The starting design was a nanobody set against a CC_3452 family protein from Sphingomonadales. Nothing here was measured: every structure and every effect on binding is a prediction.

Target sequence: MEESFMLRAATLSLAFVAAPTFAQSYYHAEPEVQPAQARFLVRENIWRCDSRACQSARTAARPAIVCQTLVREVGRLRSFSVEGRAFAAEELESCNMRARQN

Starting nanobody: EVQLVESGGGLVQPGGSLRLSCAASGFTFSIYAMAWFRQAPGKEREGVSGIIIVFGDTYYADSVKGRFTISSDNAKNTVYLQMNSLRPEDTAVYYCARLVRAVVGELDPKYVDYWGKGTLVTVSS

In silico complex, binder last:
């Protein structure tokens, strides 16, 4: 059924995609402004966002780099956590400064 | 080593169809986004379509919406571009690309870190 014209019918490959969501909770971020796009890729990080927070799985990059690349995409963060451990205020501000730089 | 190998190009009449394939290797396919770009003679390379593999979210340039469909088969590490209702202006070399950034409305070559060698599509009467 996948080769049909205009059909996204196979689109309903189904709802069982939910499992990867739980595996991708290594990073937790709360943007100051809700991101325009709920699901996106920045470098090797796949981000899934809801109205308040974004989550992503662990990747090879160091957490500080992950934070910096995220803020370039979604703007400043109110918080950024690695395995539930939040960045201290200084670490977070250092990350957020990348949102101002071009 | 990352490799992207396109196939499926050829000569087709206006109104016809072609299906391009891009076999990917050398990286963890599911955590990336993939795209098709094209370059007509004397023109800049432009984005055609993109897909975020793990989500299945798809993106299309306005000029191809409704005619082209991007899809993937994760088991085969392969991305497809089904091209229907082809027009002479679709004539170009089509390139498979791996994206380092995939957001709505942004199929820009600067977000590509690996290109395939390209496959030629010619649409002529």
């Amino acid at each position: 059924m996948e080769e049909s014209f205009m059909l996204r019918a196979a689109t309903l490959s189904l709802a069982f995609v939910a499992a990867p969501t739980f595996a991708q909770s290594y990073y937790h971020a709360e943007p100051e402004v809700q991101p325009a796009q709920a699901r996106f890729l920045v470098r090797e990080n796949i981000w899934r966002c809801d109205s308040r927070a974004c989550q992503s799985a662990r990747t090879a990059a160091r957490p500080a780099i992950v934070c910096q690349t995220l803020v370039r995409e979604v703007g400043r963060l109110r918080s950024f956590s690695v395995e539930g451990r939040a960045f201290a205020a200084e670490e977070l501000e250092s990350c957020n400064m990348r949102a101002r730089q071009n | 080593e990352v490799q992207l190998v396109e196939s499926g190009g050829g000569l087709v009449q206006p109104g016809g169809s072609l299906r391009l394939s891009c076999a990917a290797s050398g990286f963890t396919f599911s955590i990336y986004a993939m795209a098709w770009f094209r370059q007509a003679p004397g023109k800049e390379r432009e984005g055609v379509s993109g897909i975020i593999i793990v989500f299945g979210d798809t993106y299309y340039a306005d000029s191809v919406k409704g005619r082209f469909t991007i899809s993937s088969d994760n088991a085969k590490n392969t991305v497809y571009l089904q091209m229907n209702s082809l027009r002479p202006e679709d004539t170009a070399v089509y390139y498979c690309a791996r994206l380092v950034r995939a957001v709505v409305g942004e199929l820009d070559p600067k977000y590509v870190d690996y290109w395939g060698k390209g496959t030629l599509v010619t649409v002529s009467s």

Residues are numbered sequentially along each chain, without an antibody numbering scheme. The nanobody sat on the target's strands and adjoining loops. In CDR3, V100 and A102 made backbone-to-backbone hydrogen bonds with target R43 and L41, R101 formed a salt bridge with target E73 on a helix, and V104 lay against target Q37, hydrogen bonding through its backbone. In CDR2, V54 rested on target I46, F55 lay against target R39, I46 and R48, and D57 formed a salt bridge with target R39. In CDR1, Y32 hydrogen bonded to target E44.

## Design 1: R101M

With R101M in CDR3, computed binding went down. The binder's arginine had paired with target E73, whereas the methionine design could not be placed with confidence. Methionine is long and flexible but uncharged, so the lost salt bridge is a likely cause.

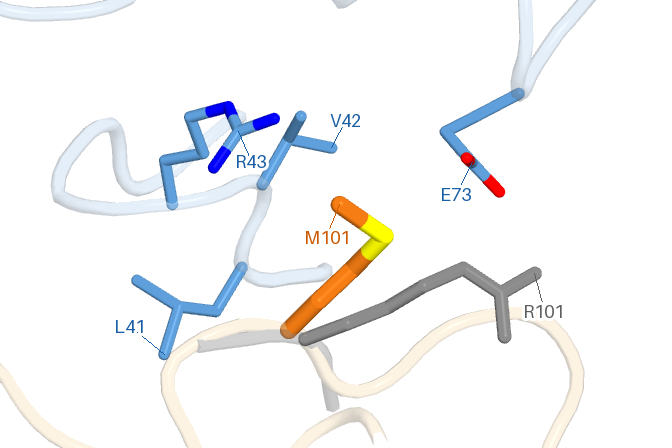
R101M beside target L41, V42, R43 and E73, with the old side chain gray, the new one orange and target residues blue. In every panel, a dashed line is a polar contact in that particular model; the text follows the consensus of the predictions, so the two can differ.

## Design 2: V54A

V54A in CDR2 was computed to be favorable and was carried forward. Alanine still rested on target I46, and binder I31 now reached that residue too, while binder V104 stopped packing against target Q37. Trimming the branched valine may have let the loops settle more closely around the target's isoleucine.

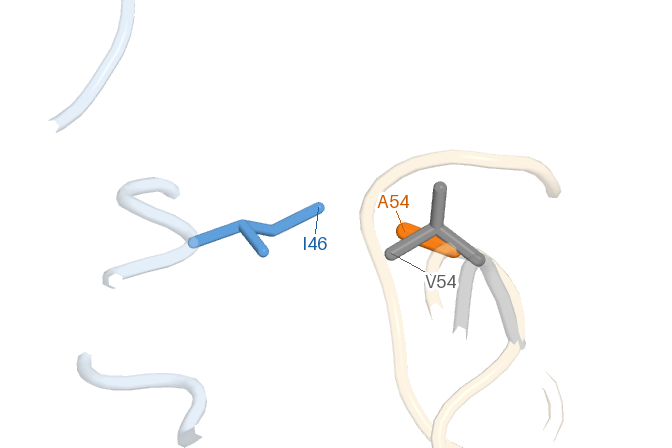
V54A beside target I46.

## Design 3: I31D+E106K

I31D+E106K sent computed binding sharply down from the best design so far, and no reliable pose emerged. Binder I31 had leaned on target I46, while binder E106 had no consistent partner. An aspartate could be poorly suited beside hydrophobic I46 and acidic E44 of the target, but the charge reversal at binder position 106 may also have mattered.

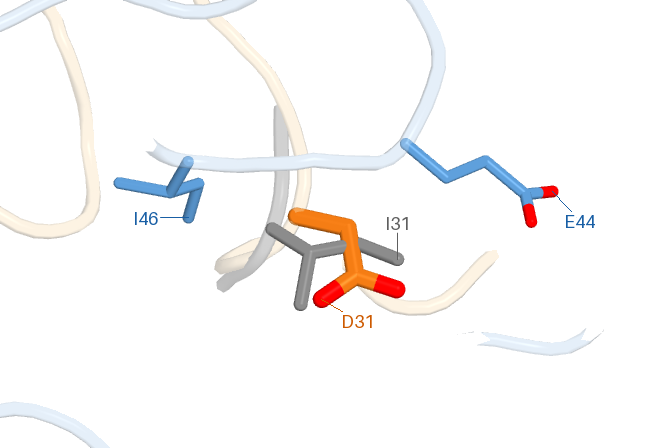
I31D near target E44 and I46, with the variant laid onto the earlier design's pose.

## Design 4: I31V+F55L

The pair I31V+F55L was computed to be unfavorable. The shorter valine left target I46 and only grazed target L41 and E44. Leucine kept the phenylalanine's contacts with target R39 and I46 and added a backbone hydrogen bond to R39, but lost target F22. Binder A54 also left target I46. New packing of binder I52 on target F40 and binder V104 on target Q37 apparently did not offset the thinner cover over the isoleucine.

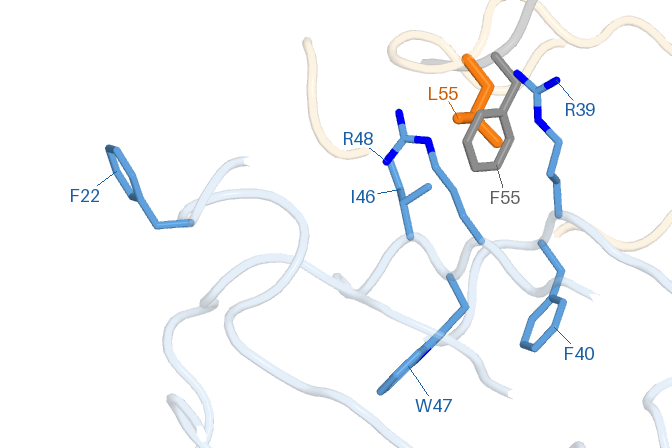
F55L among target F22, R39, F40, I46, W47 and R48.

## Design 5: A102L+V104G

Computed binding went up with A102L+V104G, and both CDR3 changes joined V54A. Leucine kept the backbone hydrogen bond to target L41, though not the alanine's packing there, and glycine gave up the hydrogen bond to target Q37. The gains lay elsewhere: binder I52 and V103 now pressed on target F40, and binder F55 reached target W47, while binder I31 loosened from target I46. A more pliable loop may have improved the fit around these aromatic residues, although neither change was tested alone.

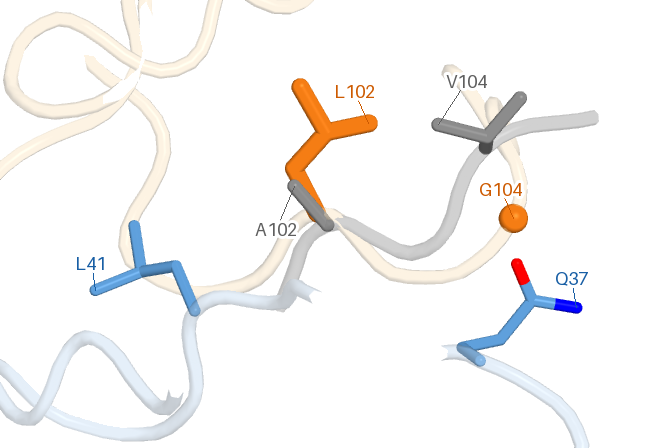
A102L+V104G beside target Q37 and L41.

## Design 6: F55M+D57N

F55M+D57N in CDR2 was computed to be strongly unfavorable. Binder F55 had spanned target R39, I46, W47 and R48, and binder D57 had paired with target R39. With both ring and charge gone, the modelled placement became uncertain. Weakening neighboring holds on the same arginine may explain this, but the share of each change is unknown.

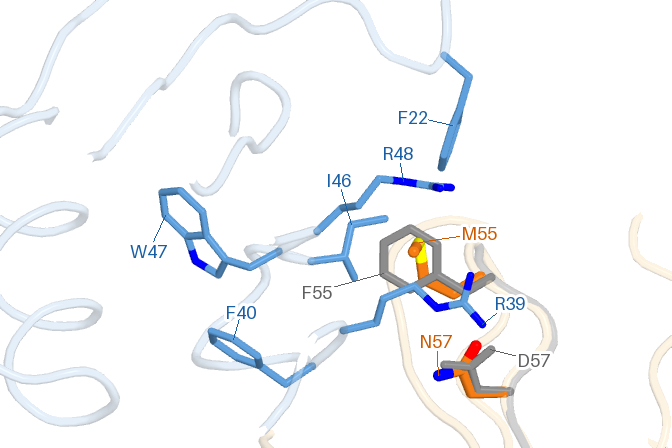
F55M+D57N near target R39, I46, W47 and R48, with the variant laid onto the earlier design's pose.

## Design 7: F55Y

On its own, F55Y brought computed binding down. Tyrosine stayed against target R39, I46 and R48 but lost target W47, instead touching target P20 and hydrogen bonding to target Q24. Binder I52 also gained target I46. The hydroxyl's need for a polar partner may have drawn the ring from its seat, and an added hydrogen bond did not guarantee a better design.

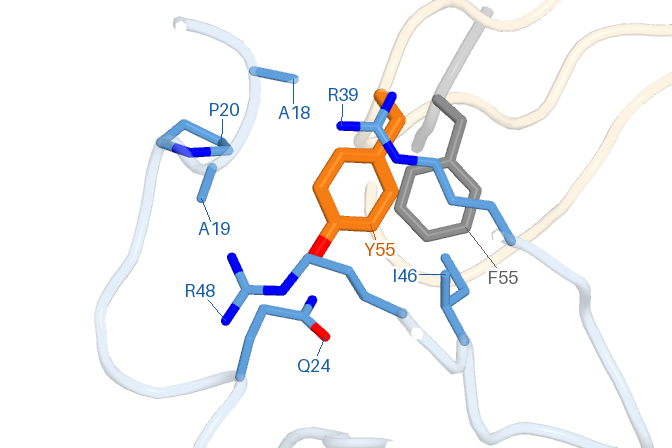
F55Y with target P20, Q24, R39, I46 and R48.

## Design 8: L102Y+G104D

Computed binding fell steeply with L102Y+G104D. Tyrosine kept the backbone hydrogen bond to target L41 and added packing there. Aspartate lay against target Q37 and hydrogen bonded to it, where glycine had only brushed it. These richer contacts do not explain the drop; strain in the loop or the cost of stripping water from the aspartate are possibilities.

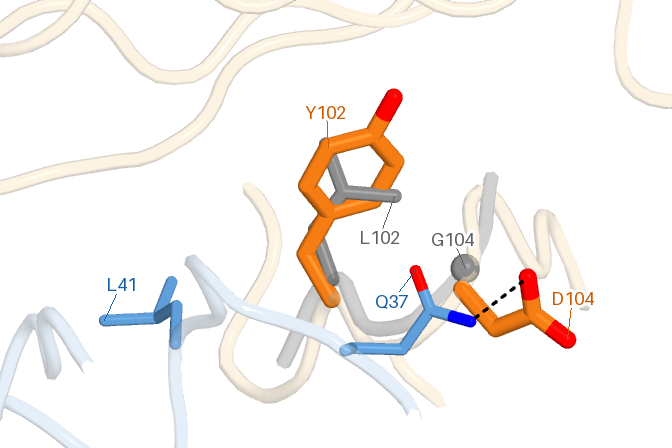
L102Y+G104D beside target Q37 and L41.

## Design 9: D57N+R101Y

For D57N+R101Y, the computed effect was strongly unfavorable. Asparagine still touched target R39, and tyrosine lay against target V42 and E73, hydrogen bonding to the latter. Neither neutral residue, however, could replace the salt bridge its predecessor had made. The result suggests that polar contact is a poor substitute for complementary charge in at least one of these places.

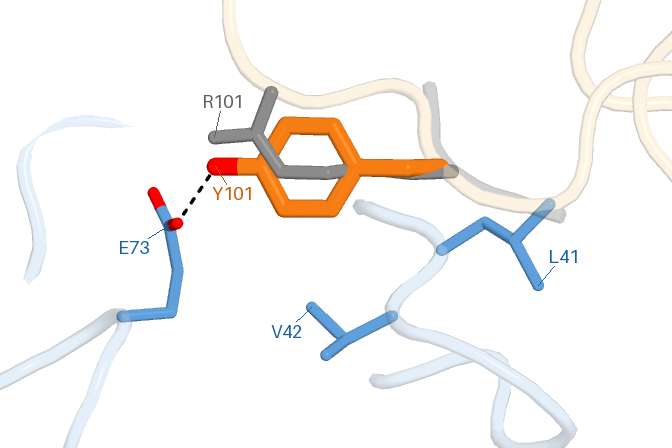
R101Y beside target L41, V42 and E73.

## Design 10: D57E+L99F

D57E+L99F lowered computed binding. Glutamate preserved the binder's negative charge but scarcely reached target R39, and the salt bridge disappeared. In CDR3, phenylalanine only skimmed target L41, as leucine had. A salt bridge depends on geometry as well as charge, so the longer acid may have been misplaced, though the bulkier ring could have contributed.

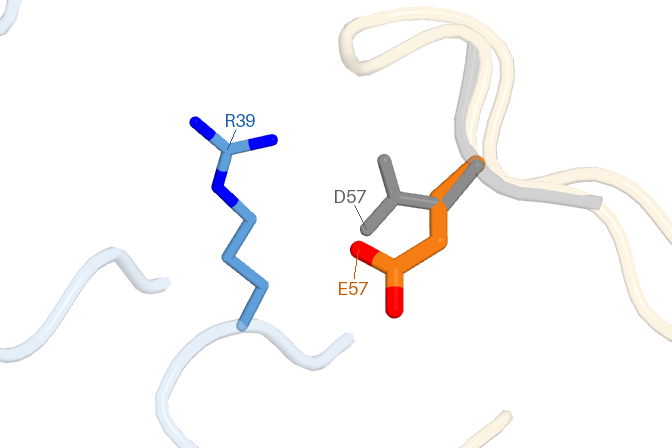
D57E beside target R39, with the old binder laid onto the new pose.

## Design 11: S30Y

S30Y in CDR1 left computed binding about level and was not kept. Serine and tyrosine alike made only glancing contact with target I46. This binder position seemed to sit at the rim, where a large ring found room but little to grip.

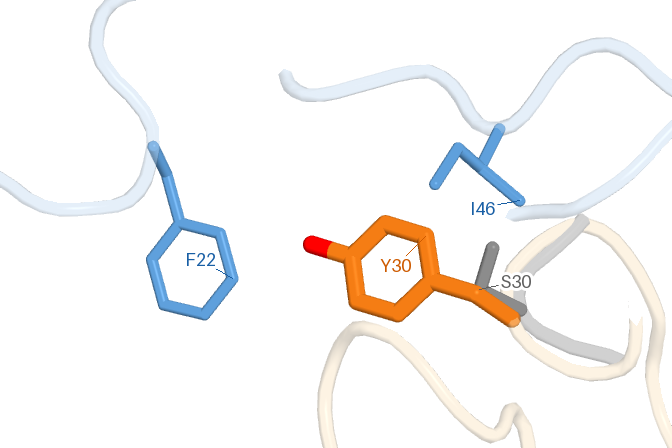
S30Y near target F22 and I46.

## Design 12: I31Q+Y32R

Together, I31Q+Y32R raised computed binding, giving a new best design so far. Glutamine, like isoleucine, lightly touched target L41, E44 and I46. Arginine gave up the tyrosine's packing and hydrogen bond with target E44 and only skirted target L41, R43, E44 and I46. Meanwhile, binder A33 settled on target L41 and binder I52 on target I46. The benefit may have come from this closer hydrophobic fit; a positive charge near target E44 could also help, but no salt bridge appeared.

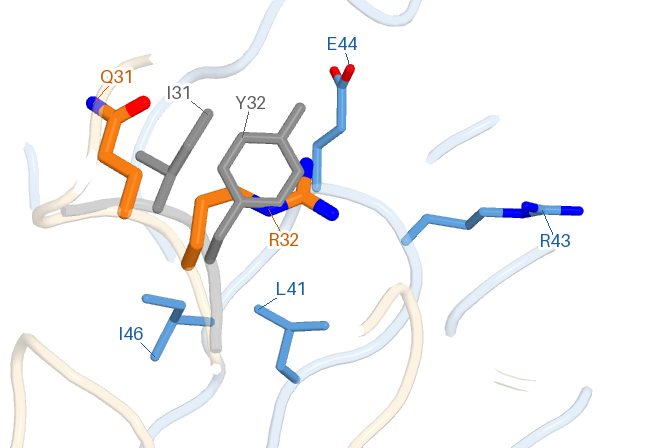
I31Q+Y32R near target L41, R43, E44 and I46.

## Design 13: Y59F+R101S

Y59F+R101S was computed to be unfavorable. Phenylalanine lost the tyrosine's faint contact with target R39, and serine traded the salt bridge to target E73 for a hydrogen bond to the backbone of target R43. Binder A33, I52 and V103 also lost their packing on target L41, I46 and Q37, respectively. Although Y59F may have played a part, this again pointed to the value of the binder's arginine.

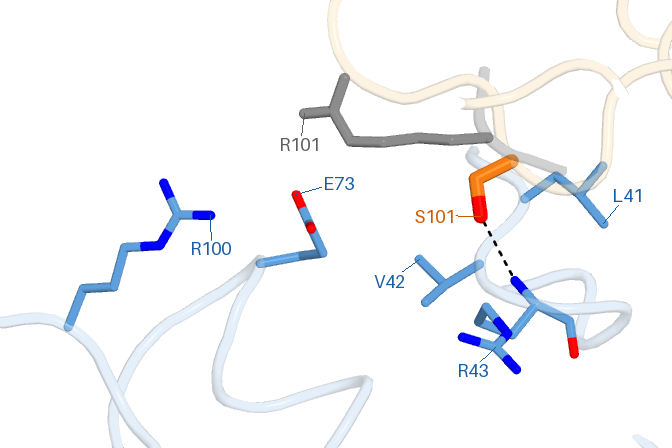
R101S among target L41, V42, R43, E73 and R100.

## Design 14: V100G+G104V

With V100G+G104V, computed binding went far down, and no dependable pose was found. Binder V100 had bonded to the backbone of target R43, while binder G104 had just grazed target Q37. Glycine can make the same backbone bond, but its flexibility may have unsettled the loop. The return of valine at binder position 104, which the starting design had accommodated, could also have contributed.

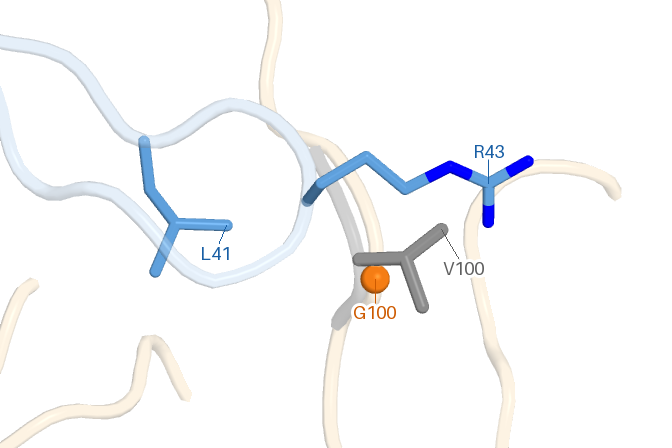
V100G near target L41 and R43, with the variant laid onto the earlier design's pose.

## Design 15: L102M+V103I

The conservative pair L102M+V103I reduced computed binding. Methionine retained the backbone bond to target L41, and isoleucine met target Q37, F40 and E73 as valine had. Binder R101 added packing on target E73, but binder A33, I52 and F55 lost target L41, I46 and W47, respectively. Small differences in CDR3 shape may have eased the other loops away from the surface.

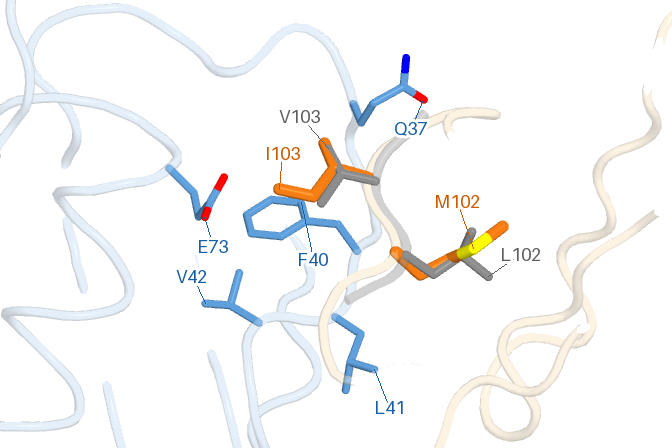
L102M+V103I with target Q37, F40, L41, V42 and E73.

## Design 16: F55D

F55D alone was computed to be highly unfavorable. Aspartate stayed against target R39 and formed a salt bridge with target R48, but abandoned target I46 and W47. Binder V103 also slipped off target Q37 and E73. Despite its arginines, this patch seemed to prefer a flat nonpolar ring, which can lie along their side chains while covering the hydrophobic residues nearby.

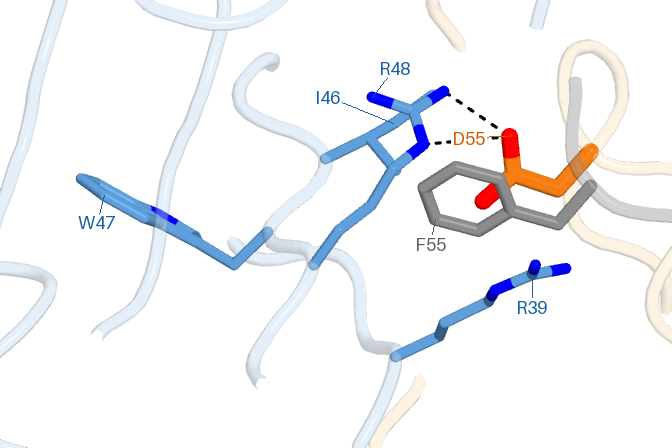
F55D among target R39, I46, W47 and R48.

## Design 17: A54F+L102P

A54F+L102P produced a large fall in computed binding. The pose shifted, and the new phenylalanine met target Q24, S25, S56 and A57, where alanine had lightly touched target I46. Proline, which has no backbone NH, lost the hydrogen bond to target L41 and lay on target F40 and I46. Binder Q31 moved to target R58 and T59 and binder F55 to target Q55, while packing on target L41 by binder A33, F40 by I52 and R39 by F55 vanished. Either crowding in CDR2 or broken backbone pairing could have displaced the nanobody.

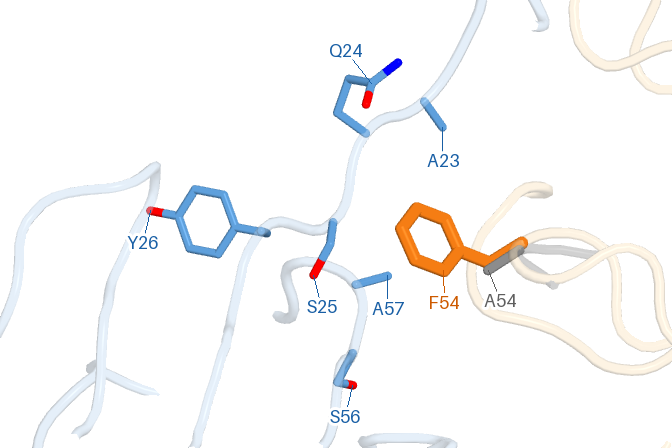
A54F near target Q24, S25, S56 and A57, with the old binder laid onto the new pose.

## What the predictions favor

The best design overall was design 12, carrying I31Q+Y32R+V54A+A102L+V104G. Its computed binding was far above that of the start, and its interface was predicted with moderate confidence.

Final nanobody: EVQLVESGGGLVQPGGSLRLSCAASGFTFSQRAMAWFRQAPGKEREGVSGIIIAFGDTYYADSVKGRFTISSDNAKNTVYLQMNSLRPEDTAVYYCARLVRLVGGELDPKYVDYWGKGTLVTVSS

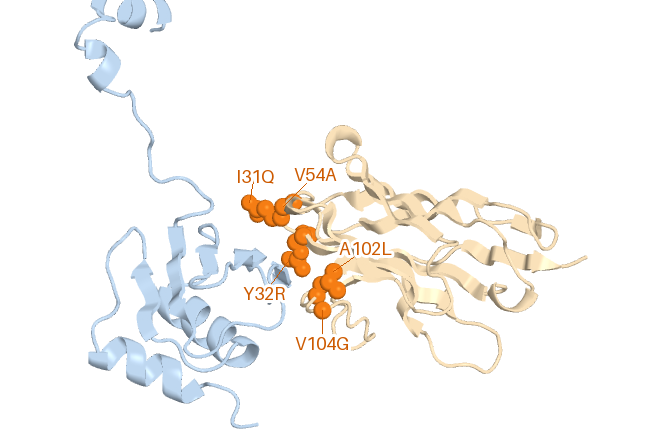
The final complex, with the target pale blue, the binder pale orange and side chains that differ from the start as orange spheres.

Against this target, the predictions favor a CDR3 that pairs with the exposed backbone, binder V100 with target R43 and binder L102 with target L41. They favor a long positive side chain at binder position 101 for target E73, and a short acid at 57 for target R39, though the latter was never changed alone. Phenylalanine at binder position 55 best suited the patch of target R39, I46, W47 and R48. Around it, compact nonpolar binder residues completed the fit: A33 on target L41, I52 on target F40 and I46, and V103 on target Q37, F40 and E73.

Alanine was preferred to valine at binder position 54. Glycine at 104 and the polar residues at 31 and 32 were favorable within their pairs, while position 30 tolerated a large ring without gain. The predictions argue against neutralizing the salt bridges, making position 55 polar, or putting glycine at 100 or proline at 102, with the caution that several of these changes were seen only in combination. A new hydrogen bond or salt bridge did not pay when it came at the expense of established packing.